An antibody Fv against a glutaredoxin domain-containing protein

The starting design is an antibody Fv whose heavy chain (HC) and light chain (LC) sit over a helix, nearby loops and several strands of a glutaredoxin domain-containing protein. All structures and binding effects described here are computed predictions, not measurements.

Target: MATKIVIYTGNSCPKCKRAKEMLKNCPVEVDIEELNVDEVPMHRQVLTKVYESNTLPTFIIGGNVYRGFDENIGKIMEVLGL

Starting design: VH: QVQLQESGPGLVKPSETLSLTCTVSGGSVISKRYFWGWIRQPPGKGLEWIGSIFVAEDTFYNPSLKSRVTISVDTSKNQFSLKMNSMTAADTAVYYCARLNAPIYDKENYHYYISFDYWGQGTLVTVSS VL: QSALTQPPSVSGAPGQRVAISCTGSSANFGANSYFHWYQQLPRTAPKLLIYGTKLRSSGVPDRFSGSQSGTSASLVITGLQPEDEADYFCQSYDKSLGAPVFGTGTKVTVL

Here is the predicted structure of the unmutated complex.
Amino acid sequence: MATKIVIYTGNSCPKCKRAKEMLKNCPVEVDIEELNVDEVPMHRQVLTKVYESNTLPTFIIGGNVYRGFDENIGKIMEVLGL
Amino acid sequence: QVQLQESGPGLVKPSETLSLTCTVSGGSVISKRYFWGWIRQPPGKGLEWIGSIFVAEDTFYNPSLKSRVTISVDTSKNQFSLKMNSMTAADTAVYYCARLNAPIYDKENYHYYISFDYWGQGTLVTVSS
Amino acid sequence: QSALTQPPSVSGAPGQRVAISCTGSSANFGANSYFHWYQQLPRTAPKLLIYGTKLRSSGVPDRFSGSQSGTSASLVITGLQPEDEADYFCQSYDKSLGAPVFGTGTKVTVL
Repeated sequence: MATKIVIYTGNSCPKCKRAKEMLKNCPVEVDIEELNVDEVPMHRQVLTKVYESNTLPTFIIGGNVYRGFDENIGKIMEVLGL
Repeated sequence: QVQLQESGPGLVKPSETLSLTCTVSGGSVISKRYFWGWIRQPPGKGLEWIGSIFVAEDTFYNPSLKSRVTISVDTSKNQFSLKMNSMTAADTAVYYCARLNAPIYDKENYHYYISFDYWGQGTLVTVSS
Repeated sequence: QSALTQPPSVSGAPGQRVAISCTGSSANFGANSYFHWYQQLPRTAPKLLIYGTKLRSSGVPDRFSGSQSGTSASLVITGLQPEDEADYFCQSYDKSLGAPVFGTGTKVTVL
């Protein structure tokens, strides 16, 4: 029943930390899969070549791609039913 | 389904360059769903990842081998290849090509992982004078 | 050097249960790591058996199962059969090395 959220992150990413904290404290139950592009270089190539994103964080929710946290917080909340 | 087949010489002299080719059938070597990799196994020993290539362009190499390894793609023949310079007796092994799942989200599965789902039959490469 | 350690061998009689451990360090692996298992029959290529720690590859019987606790993964074979005699390798992604790494391998012997 938890909504699956895939989040691409990096090691030096304050926006990624904020995004994770906000989702962790979200009143809706979420299942977060974190894909760190600095720990696993293959994640970076998937992010840039498959999801066409150069932005961290980038979210995959319900088959949709959200590039950037601040830019998409309203849409993300709407998908979560908030 | 997808099949992989290694080809190349079985004997290489010390200090020379190994050149192997993997022919892919039943799938595309430039698919964005897969990485294409090389793995070796010395006789009676374990498995060592050598490197991988993605969309004919992005290469990833084992740090211990990186200085002497090149992986490339020939899209017209649907093949990918391994070149390894400066071979020594320690490089004697069975060499496998293999397909790796790209780690992407699939709604029916959590995540396709960095795992090797299809392998070639392997080719023994002996380094001997 | 492999950062994933397996016992060199395990054995069991037909019908019995055997378990193979795969232990990684917390520096290179975590509870979020995924472990995969390969079966290598004599003189053949490895074959993907378990992926994503617990998911069976197509055609793999349900007597094969995988699990994880911390940085240690386990492959369990129940109802052991003579055809299960093979080498078994775990594999994960070593975050410190930045590469896929294979375990040291376990020979399963059916008595």

Numbering is sequential along each chain; binder residues carry HC or LC, and unprefixed residues are the target's. Along the helix, HC Phe35, Phe60, Leu100 and Ile114 gather around Met42, while HC Glu57 and Asp58 form salt bridges with Lys49. From CDR-H3, HC Tyr105 reaches strand residues Val6 and Ile60, and its backbone hydrogen-bonds to Tyr51. LC Tyr34 hydrogen-bonds to Glu33, and LC Tyr93 and Lys95 lie against Val40 and Glu39, respectively. Each mutant is built on the running best and compared with it.

Is LC G98K predicted to be deleterious to binding? No, it is advantageous. The CDR-L3 glycine only grazes Glu39, whereas lysine hydrogen-bonds to the backbone of Asp38 and rests against Pro41. A long, positive side chain plausibly suits this acidic loop. Although HC Tyr105 loses touch with Val6, the mutant becomes the running best.

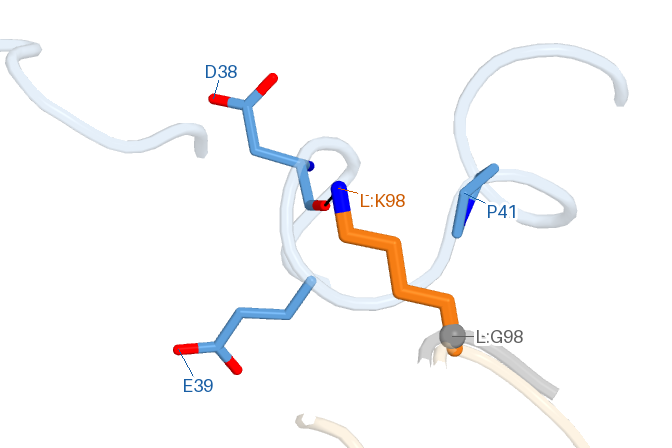
LC G98K beside target Asp38, Glu39 and Pro41, with the old side chain gray, the new one orange and target residues blue. Dashes in these pictures mark polar contacts in a single prediction; some don't hold up in repeat predictions, and the text doesn't count them.

Should a mutant combining HC F60N, Y105F and I114Q keep, gain or lose binding? It is likely to gain. In CDR-H2, HC Asn60 gives up the old ring's contact with Pro41 but keeps Met42 and hydrogen-bonds to Gln45. HC Phe105 trades Gly63 for hydrophobic Val6 and Leu35, retaining the backbone bond to Tyr51. HC Gln114 leaves Met42 and only brushes Val40 and His43. This comparison cannot divide the credit, and all three substitutions carry forward.

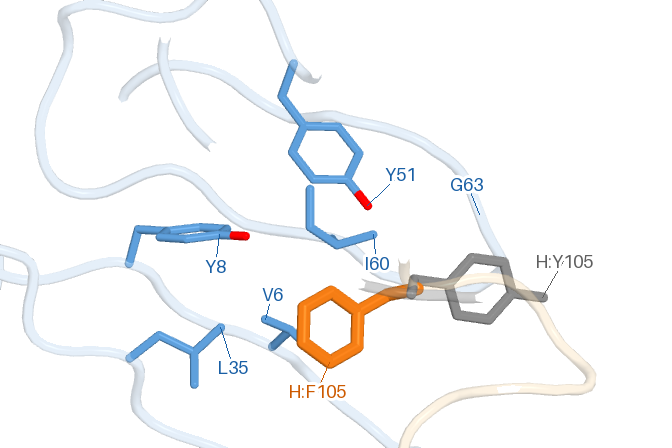
HC Y105F among target Val6, Tyr8, Leu35, Tyr51, Ile60 and Gly63.

Is binding lost in the model with HC F105I? No, it is preserved. Isoleucine lets go of Leu35 but contacts Val6, Tyr51 and Ile60, with the backbone bond intact. A branched hydrocarbon appears to serve this greasy patch about as well as a ring. The running best keeps phenylalanine.

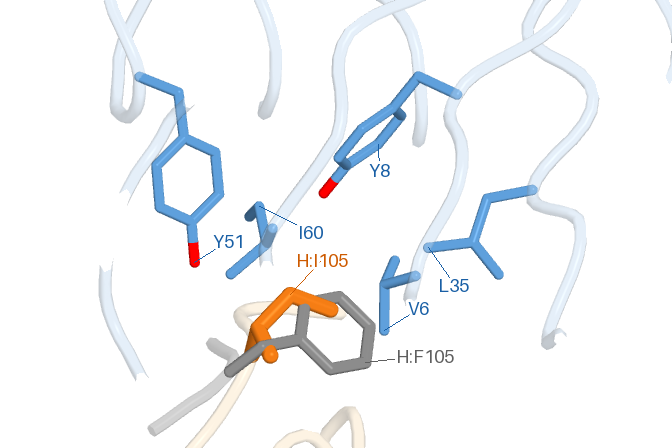
HC F105I with target Val6, Tyr8, Leu35, Tyr51 and Ile60.

Is HC Y112P expected to harm binding? No, it helps. This CDR-H3 tyrosine has no steady target contact, while proline settles against Glu33. Elsewhere, HC Lys32 gains Val50, framework HC Trp49 gains Met42 and LC Lys95 gains Glu39, as HC Pro103 and Ile104 release Val46 and Val50, respectively. Proline restricts the backbone, so it may work by reshaping the loop. This mutant is the new running best.

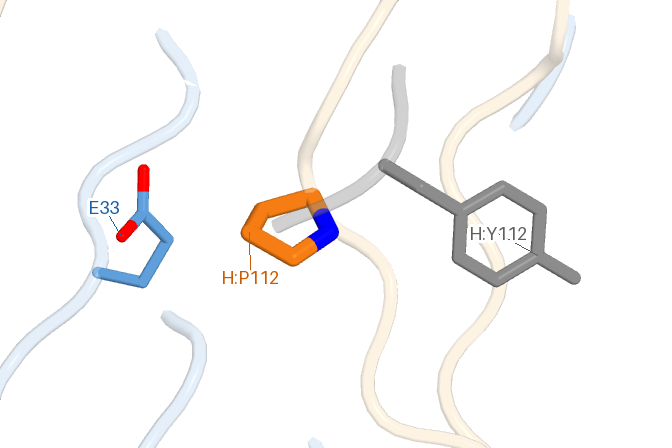
HC Y112P near target Glu33, with the old binder laid onto the new pose.

Will the HC Y110K mutant keep, gain or lose predicted binding? It is likely to lose binding. The CDR-H3 tyrosine lies against Lys4, but lysine finds no steady partner, perhaps because like charges repel. HC Pro112 also leaves Glu33, and HC Trp49 and Asn60 leave Met42. The tyrosine stays.

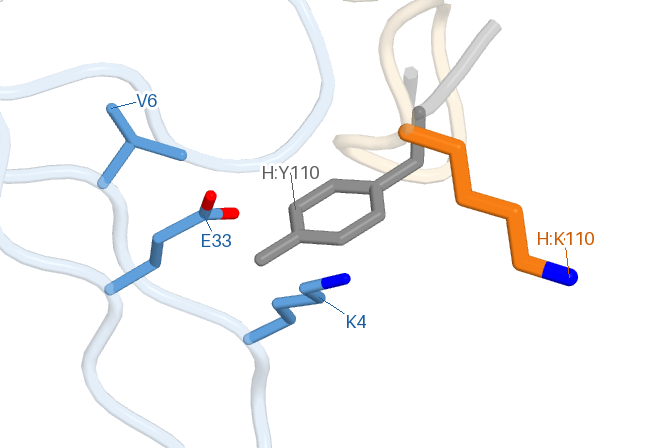
HC Y110K near target Lys4, Val6 and Glu33.

Is predicted binding lost with HC F105S? Yes, it declines. In the running best, phenylalanine now touches Val6, Leu35, Tyr51 and Ile60. Serine keeps only Val6 and the backbone bond to Tyr51. A small polar side chain probably leaves the hydrophobic patch poorly covered, and it is not adopted.

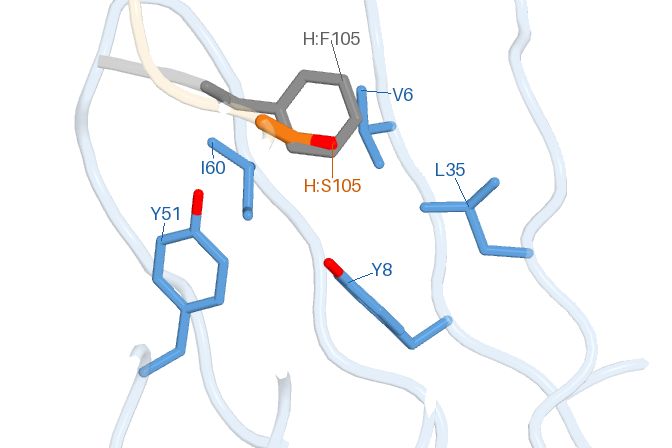
HC F105S with target Val6, Tyr8, Leu35, Tyr51 and Ile60.

Are HC S52G, HC Y110N and LC Y93F together deleterious in the model? Yes, they are. Glycine removes a glancing CDR-H2 contact with Met42, but HC Asn110 still meets Lys4 and LC Phe93 still meets Val40. Elsewhere, HC Lys32 loses Val50 and HC Thr59 gains a backbone bond to Gln45. These contacts do not single out a cause, and none of the substitutions is kept.

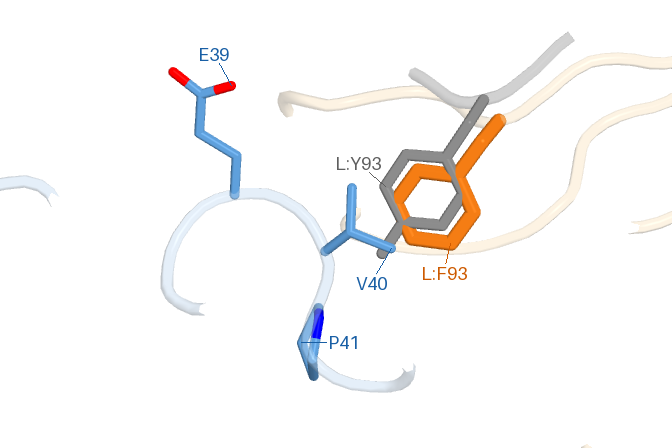
LC Y93F beside target Glu39, Val40 and Pro41.

What is expected of HC K107Y: binding kept, gained or lost? It is likely to be kept. Lysine and tyrosine alike only skim the loop at Gly62 and Gly63, so this CDR-H3 side chain seems to contribute little. The running best is unchanged.

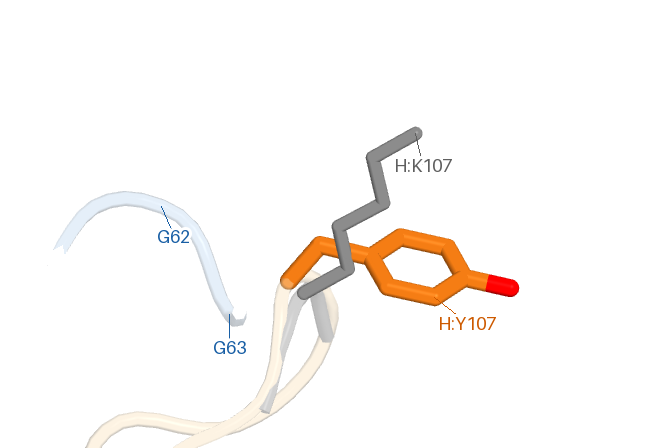
HC K107Y near target Gly62 and Gly63.

Does modelled binding fall with HC F105Y? Yes, it does. Tyrosine keeps Val6 and Leu35 and reaches Glu33, but loses Ile60 and Tyr51, including the backbone bond. The added hydroxyl may be awkward to bury, shifting the ring toward polar surroundings. This isolated reversal supports a role for phenylalanine in the earlier triple gain, and phenylalanine remains.

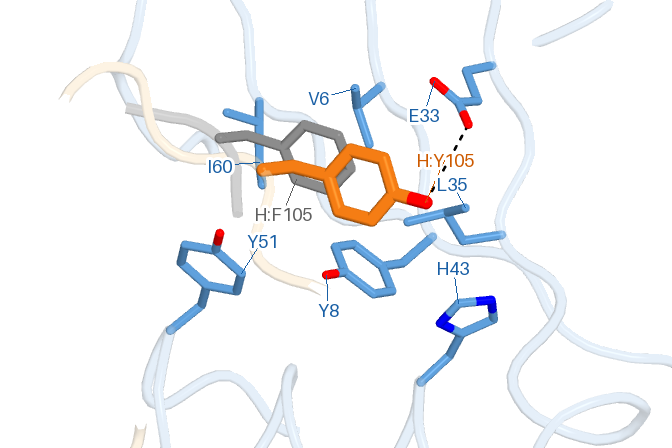
HC F105Y among target Val6, Tyr8, Glu33, Leu35, His43, Tyr51 and Ile60.

Is LC K95Y predicted to be deleterious? No, it is neutral. Lysine lies against Glu39, while tyrosine lies against Val40, and LC Tyr93 gains a hydrogen bond to the Glu39 backbone. One loop contact apparently compensates for another. The running best retains lysine.

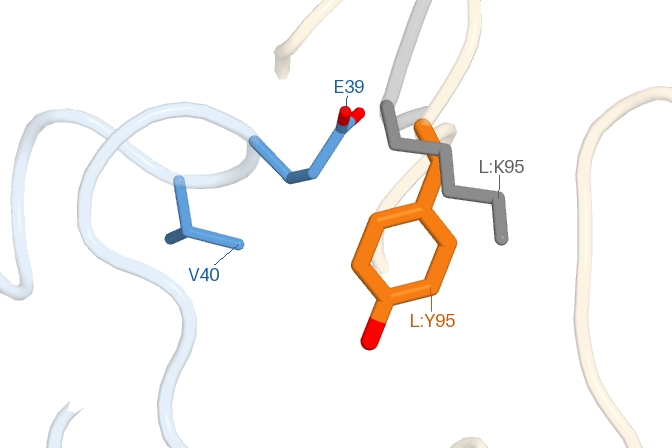
LC K95Y beside target Glu39 and Val40.

Should HC D58N, T59S and P103I together keep, gain or lose binding? They are likely to lose it. HC Asn58 still touches Gln45 but, being uncharged, forfeits the salt bridge to Lys49. HC Ser59 only brushes Gln45, as threonine does, and HC Ile103, like proline, makes only light contacts around His43 and Val46. The missing charge pair is a plausible cause, though it is not tested alone. The mutant is set aside.

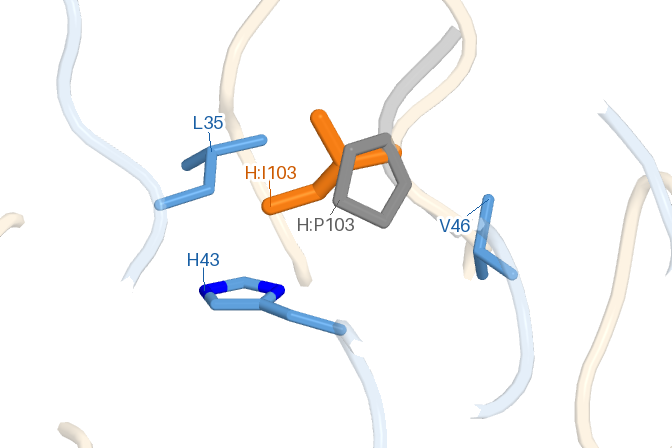
HC P103I near target Leu35, His43 and Val46.

Is binding expected to be lost with HC D106N? No, it is preserved. Both side chains merely graze Gly63, and no other contact changes. Unlike HC Asp58, this CDR-H3 aspartate has no salt bridge with the target, which may explain why its charge is dispensable. The running best stands.

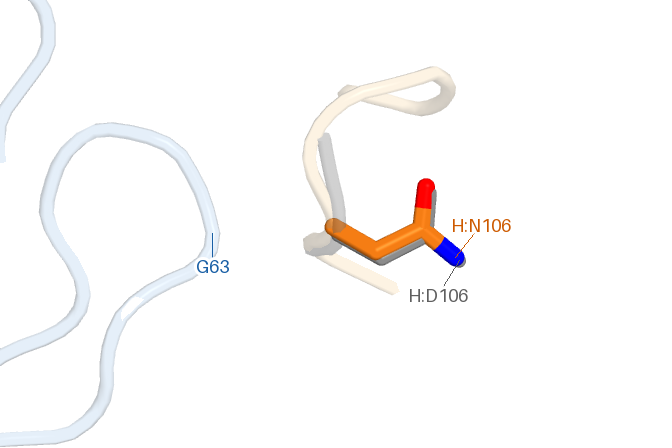
HC D106N near target Gly63.

Is HC Y113A detrimental to predicted binding? Yes, it is. Neither residue steadily touches the target, so direct contacts do not explain the result. However, HC Trp49 and Asn60 lose Met42, and HC Ile104 replaces HC Lys32 against Val50. The ring may support CDR-H3 from within the antibody, and it is retained.

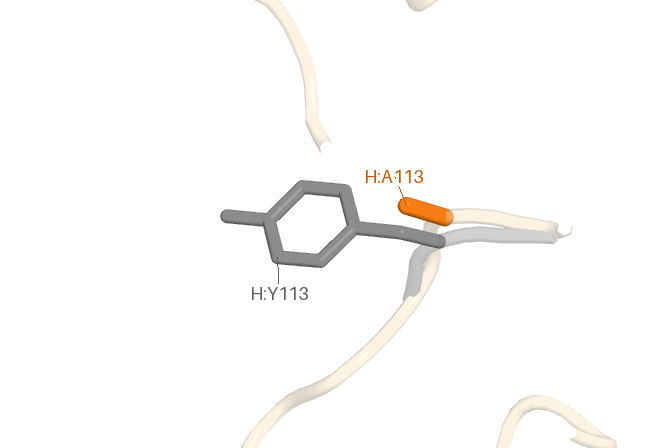
HC Y113A, with no target residue close enough to be drawn.

Does the model have the HC F105Y, LC Y34H and LC K98A mutant keeping, gaining or losing binding? It is likely to lose binding. HC Tyr105 again trades side-chain contact with Tyr51 and Ile60 for Glu33, though the backbone bond survives. The shorter LC His34 loses the hydrogen bond to Glu33 and has no steady contact, while LC Ala98 still touches Pro41, as lysine does. Since HC F105Y is unfavorable alone, the LC substitutions cannot be judged separately. None carries forward.

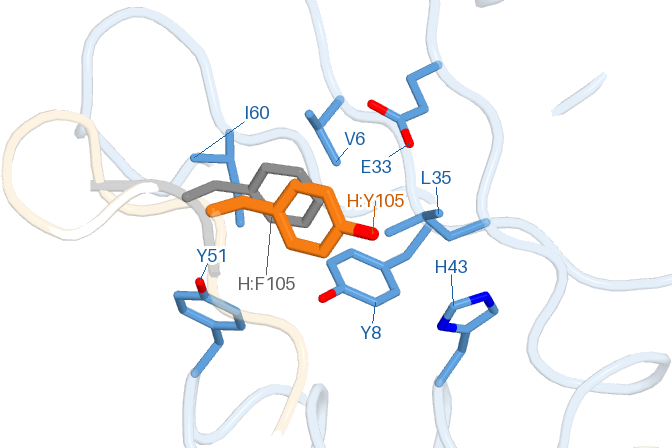
HC F105Y among target Val6, Tyr8, Glu33, Leu35, His43, Tyr51 and Ile60.

Is predicted binding lost with HC F105Y, K107P and Y110H? Yes, it declines sharply. HC Tyr105 retains only Val6 and the backbone bond to Tyr51, and HC His110 loses Lys4. HC Pro107 moves against Gly63, but may also constrain the loop unfavorably. Several changes close together in CDR-H3 could compound one another, although their shares are unknown. The running best is unaltered.

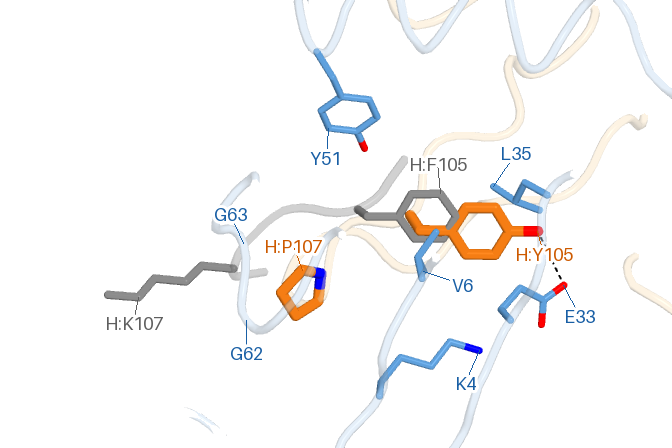
HC F105Y and K107P with target Lys4, Val6, Glu33, Leu35, Tyr51, Gly62 and Gly63.

Is LC Y34R expected to be deleterious? No, it is neutral. In CDR-L1, a salt bridge to Glu33 replaces tyrosine's hydrogen bond and close contact with the same residue. Either long, hydrogen-bond-donating side chain seems to satisfy the carboxylate. Tyrosine stays.

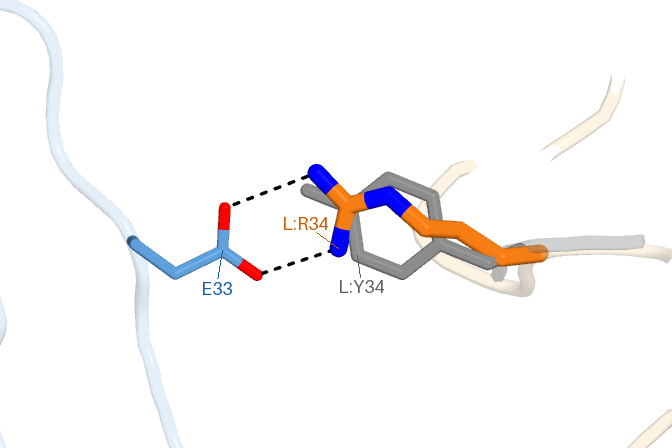
LC Y34R beside target Glu33.

The best design overall is the one reached with HC Y112P, which also carries LC G98K and HC F60N, Y105F and I114Q. Its predicted binding is far better than that of the start, and its interface is modelled with confidence.

Final design: VH: QVQLQESGPGLVKPSETLSLTCTVSGGSVISKRYFWGWIRQPPGKGLEWIGSIFVAEDTNYNPSLKSRVTISVDTSKNQFSLKMNSMTAADTAVYYCARLNAPIFDKENYHPYQSFDYWGQGTLVTVSS VL: QSALTQPPSVSGAPGQRVAISCTGSSANFGANSYFHWYQQLPRTAPKLLIYGTKLRSSGVPDRFSGSQSGTSASLVITGLQPEDEADYFCQSYDKSLKAPVFGTGTKVTVL

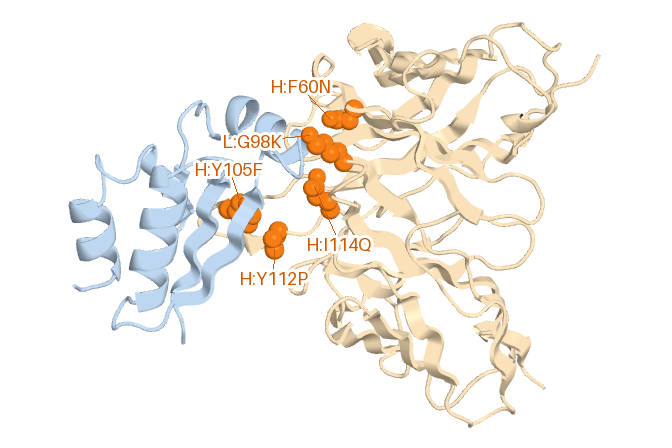
The whole final complex, with the target pale blue, the binder pale orange and side chains that differ from the start as orange spheres.

For this target, the predictions favor a sizeable nonpolar side chain at HC 105, covering the patch of Val6, Leu35, Tyr51 and Ile60 while its backbone bonds to Tyr51. Phenylalanine or isoleucine serves; serine and tyrosine are best avoided. They also favor proline at HC 112 and lysine at LC 98, beside the loop leading into Pro41. Glu33 accepts tyrosine or arginine at LC 34, while the substitutions tried singly at HC 106, HC 107 and LC 95 make little difference.

Along the helix, the favored model surrounds Met42 with hydrophobic HC Phe35, Trp49 and Leu100, lays HC Phe54 across Gln45 to Val50, offers Gln45 a hydrogen bond from HC Asn60, and pairs Lys49 with acidic HC Glu57 and Asp58. These features are not tested singly, but are sensible to preserve. Finally, the predictions argue against lysine at HC 110, near Lys4, and against trimming HC Tyr113 to alanine, even though it has no steady contact with the target.